User: The target is a plasmid stabilization protein from Campylobacterales.

Target sequence: MKIVYEEHFVKSLKNILSYIALDKKSAAKTFKSKLITHIGQIPNNPKMYKKSFYSNDETYRDMAFQGYTVTYKIEQTEIKILEIFKWQDK

Starting antibody Fv, numbered sequentially along each chain: VH: EVQLVQSGAEVKKPGESLKISCKGSGYTSTNDYVAWVRQMPGKGLEWMGMIDLSNLMARYSPSFQGQVTISADKSITTAYLQWSSLKASDTAMYYCARIPHDDDDLGIYWGQGTLVTVSS VL: DIVMTQTPLSSPVTLGQPASISCRSSQSKNSYGQDIQVSWLQQRPGQPPRLLIYKNSNRFSGVPDRFSGSGAGTDFTLKISRVEAEDVGVYYCMQMSRYPPTFGGGTKVEIK

Modelled complex:
């Protein structure tokens, strides 16, 4: 399976990285590197993360990463990375 | 079988703090969610928020953001709802509900409710 | 937020007669373009809510077959084919398809 990054995810990730980089550019680079590494492990076990809460389709999955949620869809030949968003802070 | 047992009824004064609990048993998964739902006297159901037991991250309805704290101790499969300073308008029945993570056939299970009365 | 509008507010029914409860959502799709799905809850007097119907039309385990759910788009219906005394209570529709989850205002079913 190959990984495909959807436009909405890329746009959201860029905004998140820009926010982190305002404080420390090296933290943004580390965040991106670790995130891509975790996403890269998904094809080895596509259902390793639980079903997306708001989807009615079990092929939509939610990966928790450093206070963010990455939603992806399992397809026949690829893993589509759909979006990244932050849980609400208390 | 899945069971949710909530802590007992509370009678409090305005300004006091409170933490109520919801203990799961019967193979509650550490990947499940626990939601808190308010029912004011004679009124309908209101979703307050939920906590993901797998990562202990809470998510709140906008109306309740900053008003309460939702937390959990997954070692004892217990979720909590907490106020730092109660108001009389917090008088209500509070339910917890277990939301399955991957399987609709286990369904949504509800606690028995905790009545909170806040009066001077 | 998705607003769930229930009608009627109260449904007095003669014992053994049918009851029908409507729920309308303010949106038909979640953020993934999928159709929203509705659950139905029953709250008997003095009791917590319990799940009756999930995914619009599936009866939860142990729910009598006199309860049926239907609907699509924005219009959803719960039907009780023959109301029994034990069916007295308040019924809620609920969506968990879009953040935050929301409930309808409730419909009180009572025997006249």
């Amino acid at each position: 399976m190959k990984i495909v990054y959807e436009e909405h995810f890329v746009k959201s990730l860029k905004n998140i990285l820009s926010y982190i980089a305002l404080d420390k550019k090296s933290a943004a680079k580390t965040f991106k590197s670790k995130l891509i590494t975790h996403i890269g492990q998904i094809p080895n076990n596509p259902k390793m993360y639980k079903k997306s809460f708001y989807s009615n389709d079990e092929t939509y999955r939610d990966m928790a990463f450093q206070g963010y949620t990455v939603t992806y869809k399992i397809e026949q030949t690829e893993i589509k990375i759909l979006e990244i968003f932050k849980w609400q802070d208390k | 079988e899945v069971q949710l047992v909530q802590s007992g009824a509370e009678v409090k004064k305005p300004g006091e703090s409170l933490k109520i609990s919801c203990k799961g048993s019967g193979y509650t998964s550490t990947n499940d969610y626990v939601a808190w739902v308010r029912q004011m006297p004679g009124k309908g159901l209101e979703w307050m928020g939920m906590i993901d037991l797998s990562n202990l991250m809470a998510r709140y309805s906008p109306s309740f953001q900053g008003q309460v704290t939702i937390s959990a101790d997954k070692s004892i499969t217990t979720a909590y709802l907490q106020w730092s300073s109660l108001k009389a308008s917090d008088t209500a029945m509070y339910y917890c509900a277990r939301i399955p993570h991957d399987d609709d056939d286990l369904g949504i299970y509800w606690g028995q409710g905790t009545l909170v009365t806040v009066s001077s | 937020d998705i607003v769930m509008t229930q009608t009627p507010l109260s449904s007095p029914v003669t014992l053994g007669q049918p009851a029908s409860i409507s729920c309308r959502s303010s949106q038909s799709k979640n953020s993934y373009g999928q159709d929203i799905q509705v659950s139905w809850l029953q709250q008997r007097p003095g009791q917590p809510p319990r799940l009756l119907i999930y995914k619009n039309s599936n009866r939860f385990s142990g729910v009598p077959d006199r309860f049926s759910g239907s609907g699509a788009g924005t219009d959803f219906t719960l039907k009780i084919s023959r109301v029994e005394a034990e069916d007295v209570g308040v019924y809620y529709c609920m969506q968990m398809s879009r953040y935050p989850p929301t409930f309808g205002g409730g419909t009180k079913v009572e025997i006249k």

Advisor: All structures and binding outcomes here come from computed models of the complex, not from measurements.

User: The first step is VL P101W. What does it do?

Advisor: VL Pro101 only grazes target Phe53. With tryptophan there, the design is much less likely to bind, by the model, and has no reliable pose. The large ring may not fit, or CDR-L3 may need proline's rigidity.

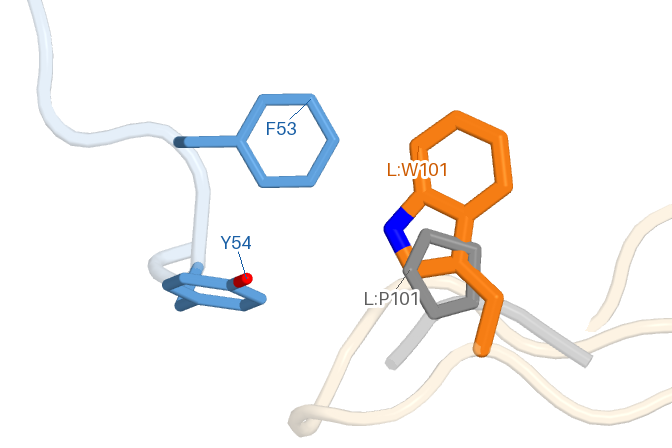
VL P101W near target Phe53 and Tyr54, with the old side chain gray, the new one orange and target residues blue. Each close-up shows one of several predicted models, with close polar atoms joined by dashes; the text follows the consensus of the predictions, so the two can differ.

User: What about VL Q34R?

Advisor: VL Gln34 lies against target Ser55 and Asn56, hydrogen bonding to the serine and to the asparagine's backbone. Binding becomes far less likely in the prediction, which finds no convincing complex. Arginine is longer and its side chain cannot accept hydrogen bonds, so it probably cannot stand in for the amide.

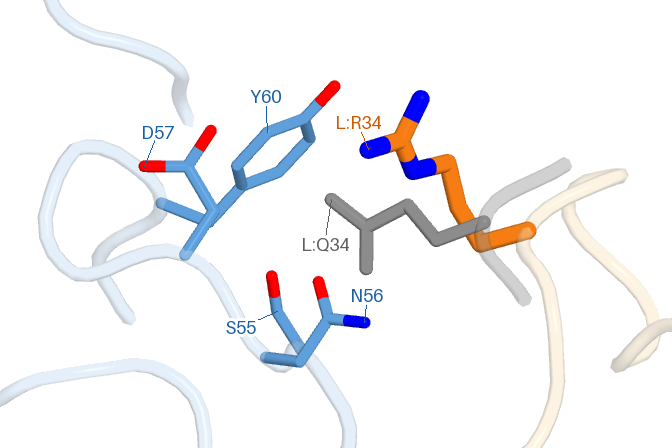
VL Q34R laid onto the earlier pose, beside target Ser55 and Asn56.

User: And VL P100Q?

Advisor: VL Pro100 has no consistent contact with the target. The model rates the variant much less likely to bind and cannot place it with confidence. Contacts do not explain this, though proline may hold CDR-L3 in shape.

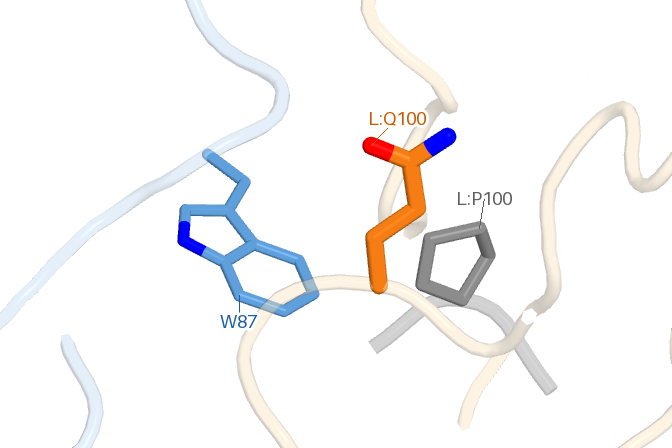
VL P100Q with target Trp87.

User: How does VL N30Q fare?

Advisor: VL Asn30 hydrogen bonds to the backbone of target Tyr54. The mutant is predicted to be far less likely to bind, and its pose is uncertain. One extra methylene may push the amide past its backbone partner.

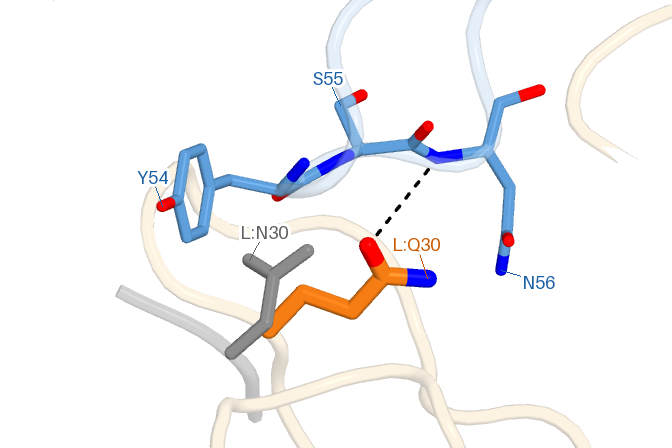
VL N30Q beside target Tyr54, Ser55 and Asn56.

User: What happens with VH N31G?

Advisor: VH Asn31 uses its backbone to hydrogen bond to target Lys50. By the model, the variant is about as likely to bind as before. Glycine keeps that bond, which needs no side chain, plausibly explaining the tolerance. Elsewhere, VH Asp103 comes near the similarly charged target Glu58. The starting sequence remains the working design.

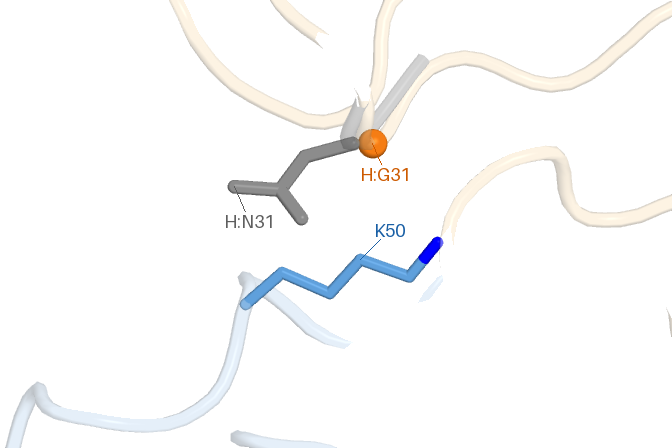
VH N31G beside target Lys50.

User: What about VH A58V + VH I99W + VL Q37T + VL R98V?

Advisor: VL Gln37 rests against target Asn56. The others only brush the target: VH Ala58 at Trp87 and Gln88, VH Ile99 at Phe53, and VL Arg98 at Tyr54. Together the mutations make binding much less likely in the model, leaving no dependable pose. Crowding by tryptophan or threonine's shorter reach could be responsible, but neither is tested alone.

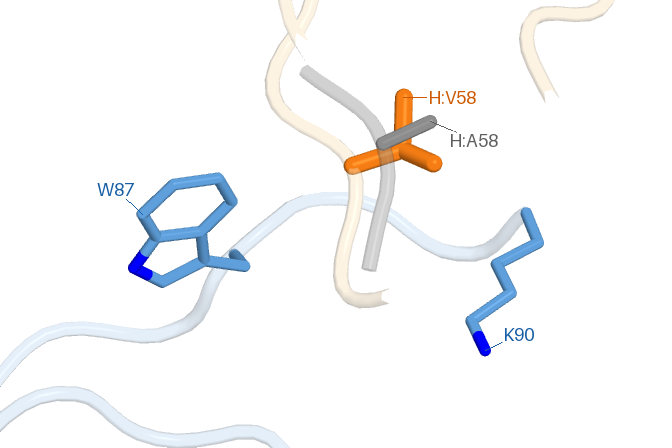
VH A58V with target Trp87 and Lys90.

User: And VH D102E + VL Y32F + VL R98Q + VL Y99F?

Advisor: VL Tyr32 sits against target Ser55, Tyr60 and Thr71 and hydrogen bonds to Glu83. VL Tyr99 leans on target Tyr54, which VL Arg98 grazes, and VH Asp102 just reaches target Lys51. This combination is far less likely to bind, according to the model. No trustworthy pose emerges, so the cost cannot be divided among the missing hydroxyls, the lost positive charge and the longer acid.

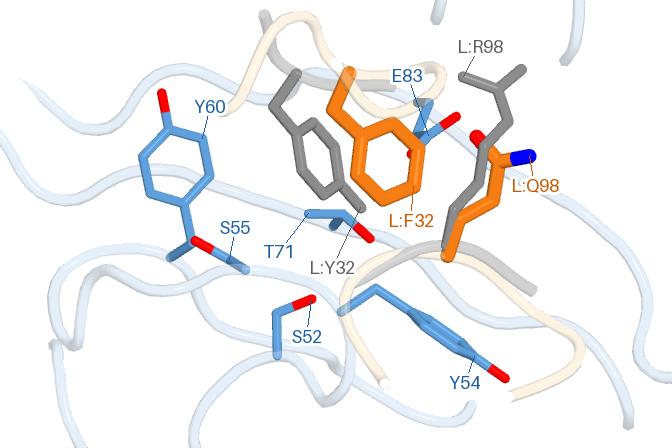
VL Y32F + VL R98Q laid onto the earlier pose, near target Tyr54, Tyr60 and Glu83.

User: What does VL Y99D do?

Advisor: The ring of VL Tyr99 lies against target Tyr54. With aspartate, the design is more likely to bind, by the model, and becomes the working design. VL Asp99 keeps the contact and adds a hydrogen bond to target Tyr54, which VL Pro101 now also meets. VL Tyr32 loses its bond to target Glu83. A compact acceptor seems to suit the target's tyrosine better than a second ring does.

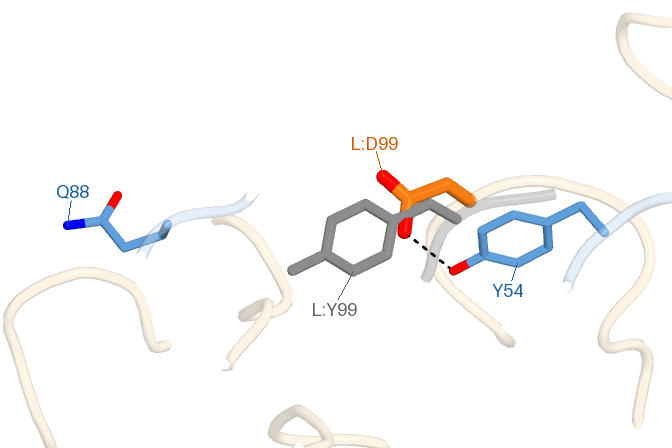
VL Y99D with target Tyr54 and Gln88.

User: What about VH V34I?

Advisor: VH Val34 makes no lasting target contact. The predicted likelihood of binding is essentially unchanged. Isoleucine stays out of the interface too, and the mutation is not adopted at this step.

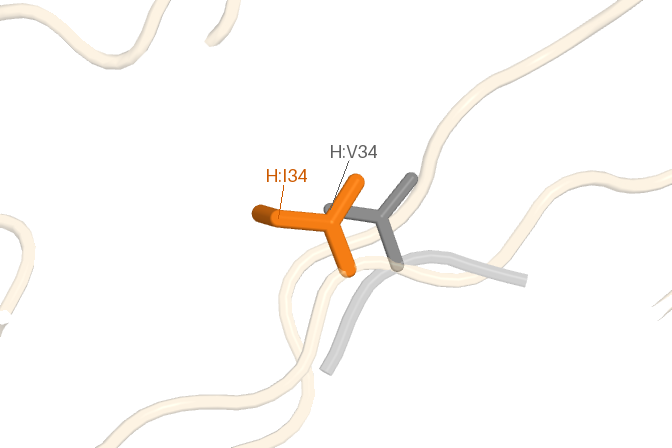
VH V34I, with no target residue close enough to draw.

User: And VH V34I + VH A58T + VH P100L + VH L106F?

Advisor: VH Ala58 skims target Trp87 and Gln88, while the other three have no regular target contact. The model finds this variant much more likely to bind, so all four mutations join the working design.

The new residues engage the target no more than the old ones did, but contacts change around target Lys50. It gains packing from VH Tyr33 and VH Asp52 and a hydrogen bond to the VH Thr30 backbone, while losing its bonds to VH Asn31 and VH Ser54. VH Asp103 also stops resting on target Lys51. The benefit is probably indirect, through reshaped VH loops. No single mutation earns the credit, and VH V34I alone changes little.

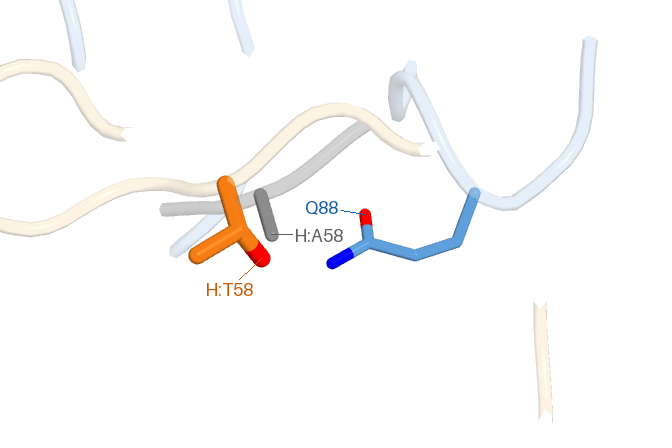
VH A58T near target Gln88.

User: How does VH D32R + VH M50W + VL Y32L + VL S97G compare?

Advisor: VH Met50 meets target Phe53, and VL Tyr32 now covers target Tyr54, Ser55 and Tyr60. VH Asp32 and VL Ser97 lightly touch target Lys50 and Tyr54, respectively. The modelled chance of binding falls sharply. VH Trp50, VL Leu32 and VL Gly97 keep the same partners, while VH Arg32 has none. Target Lys50 regains VH Ser54 but loses its VH Thr30 bond and VH Asp52 packing. Placing a positive charge near that lysine may contribute, though the causes cannot be separated.

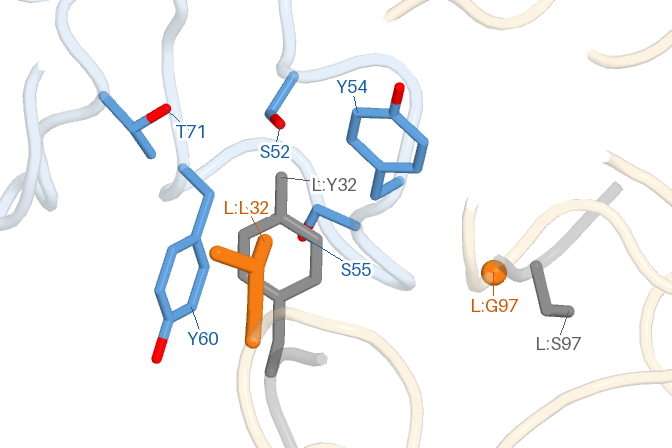
VL Y32L + VL S97G near target Tyr54, Ser55 and Tyr60.

User: What about VH N31D + VH D32G + VH R59L + VL Y32G?

Advisor: VH Asn31 and VH Asp32 graze target Lys50, VH Arg59 lies along target Trp87, and VL Tyr32 covers the same patch as before. The result is far less likely to bind, by the model. The pose shifts, and of the new residues only VH Leu59 holds a contact, still with Trp87. Removing the tyrosine ring and loosening two loops with glycine are both plausible causes.

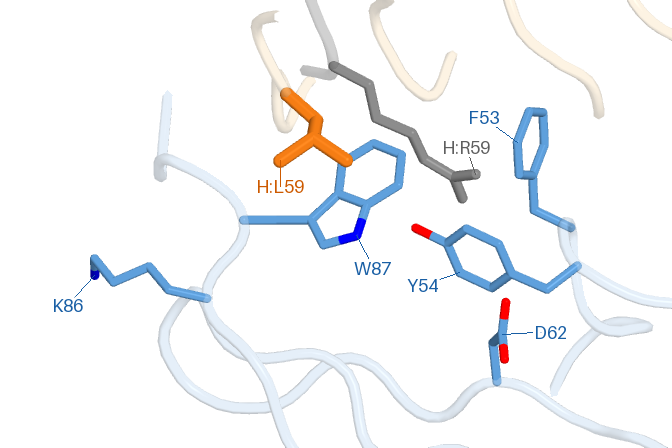
VH R59L with target Phe53, Tyr54 and Trp87.

User: And VH I99Y?

Advisor: In the working design, VH Ile99 presses against target Phe53. Tyrosine leaves the design less likely to bind in the prediction. It still meets Phe53, but VH Tyr33 and VH Met50 pick up target Trp87, and target Lys50 again trades its VH Thr30 bond and VH Asp52 packing for VH Ser54. The larger ring may nudge the interface out of its preferred fit.

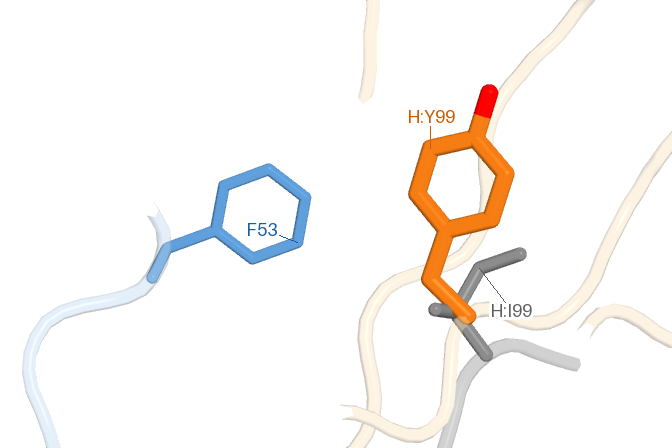
VH I99Y beside target Phe53.

User: What happens with VH H101D?

Advisor: VH His101 nestles against target Lys51 and Phe53 and hydrogen bonds to the Phe53 backbone. The model makes binding much less likely. Aspartate forms a salt bridge with Lys51 but gives up both interactions with Phe53, and the new charge pair apparently cannot replace them.

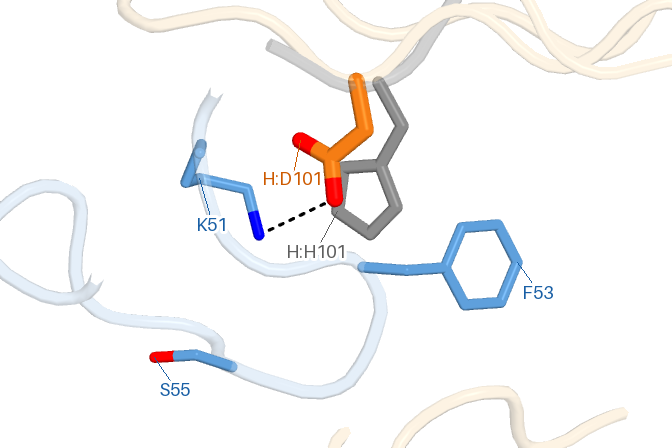
VH H101D with target Lys51 and Phe53.

User: And VL Y32T?

Advisor: VL Tyr32 spans target Tyr54, Ser55 and Tyr60. The threonine variant is much less likely to bind, by the model. It touches target Leu82 and Glu83 instead, and VH contacts rearrange too. A short side chain probably cannot cover the original patch.

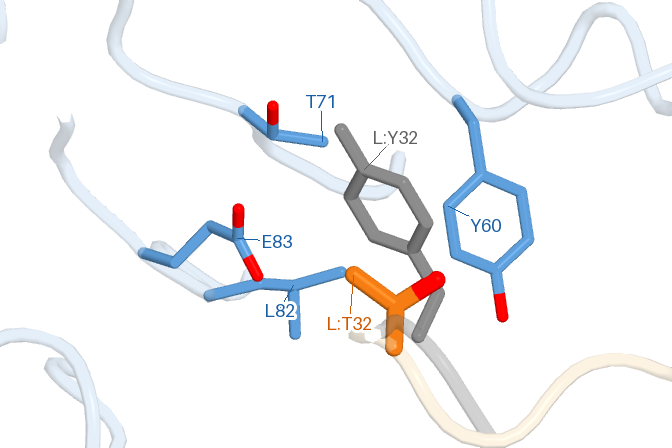
VL Y32T with the old binder laid onto the new pose, near target Tyr60, Leu82 and Glu83.

User: Which design is best overall?

Advisor: It is the working design carrying VH V34I + VH A58T + VH P100L + VH L106F + VL Y99D, which the model finds far more likely to bind than the start.

Its sequence: VH: EVQLVQSGAEVKKPGESLKISCKGSGYTSTNDYIAWVRQMPGKGLEWMGMIDLSNLMTRYSPSFQGQVTISADKSITTAYLQWSSLKASDTAMYYCARILHDDDDFGIYWGQGTLVTVSS VL: DIVMTQTPLSSPVTLGQPASISCRSSQSKNSYGQDIQVSWLQQRPGQPPRLLIYKNSNRFSGVPDRFSGSGAGTDFTLKISRVEAEDVGVYYCMQMSRDPPTFGGGTKVEIK

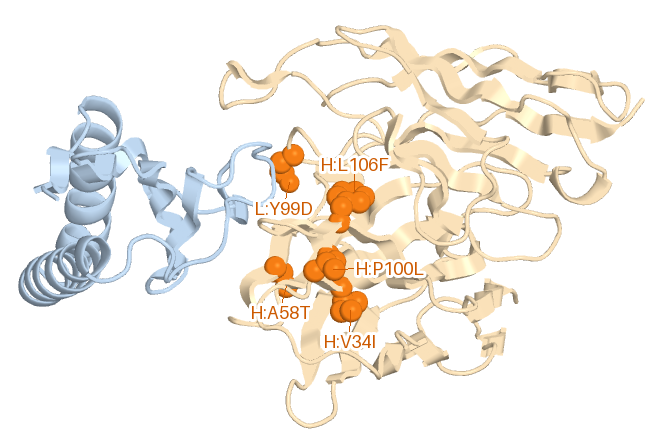
The whole final complex, with the target pale blue, the binder pale orange and side chains that differ from the start as orange spheres.

User: What does this target want from a binder?

Advisor: The predictions favor a close fit to the target loop from Lys50 to Asn56. Target Lys50 takes an acid, VH Asp52, and hydrogen bonds with VH Tyr33 and the VH Thr30 backbone. Target Phe53 suits medium-sized hydrophobic residues, namely VH Met50, VH Ile99 and VL Met96, along with the rings of VH Tyr33 and VH His101. Target Tyr54 favors a small acceptor, VL Asp99, with the aromatic VL Tyr32 alongside. The amides of VL Asn30, VL Gln34 and VL Gln37 line the rest of the loop, while VH Arg59 meets target Trp87 beyond it.

The predictions disfavor lengthening VL Asn30 or VL Gln34, shrinking VL Tyr32, enlarging VH Ile99, or exchanging VH His101 for a salt bridge. Residues with little direct contact matter too: the model prefers keeping both CDR-L3 prolines and carrying the four VH mutations as a set.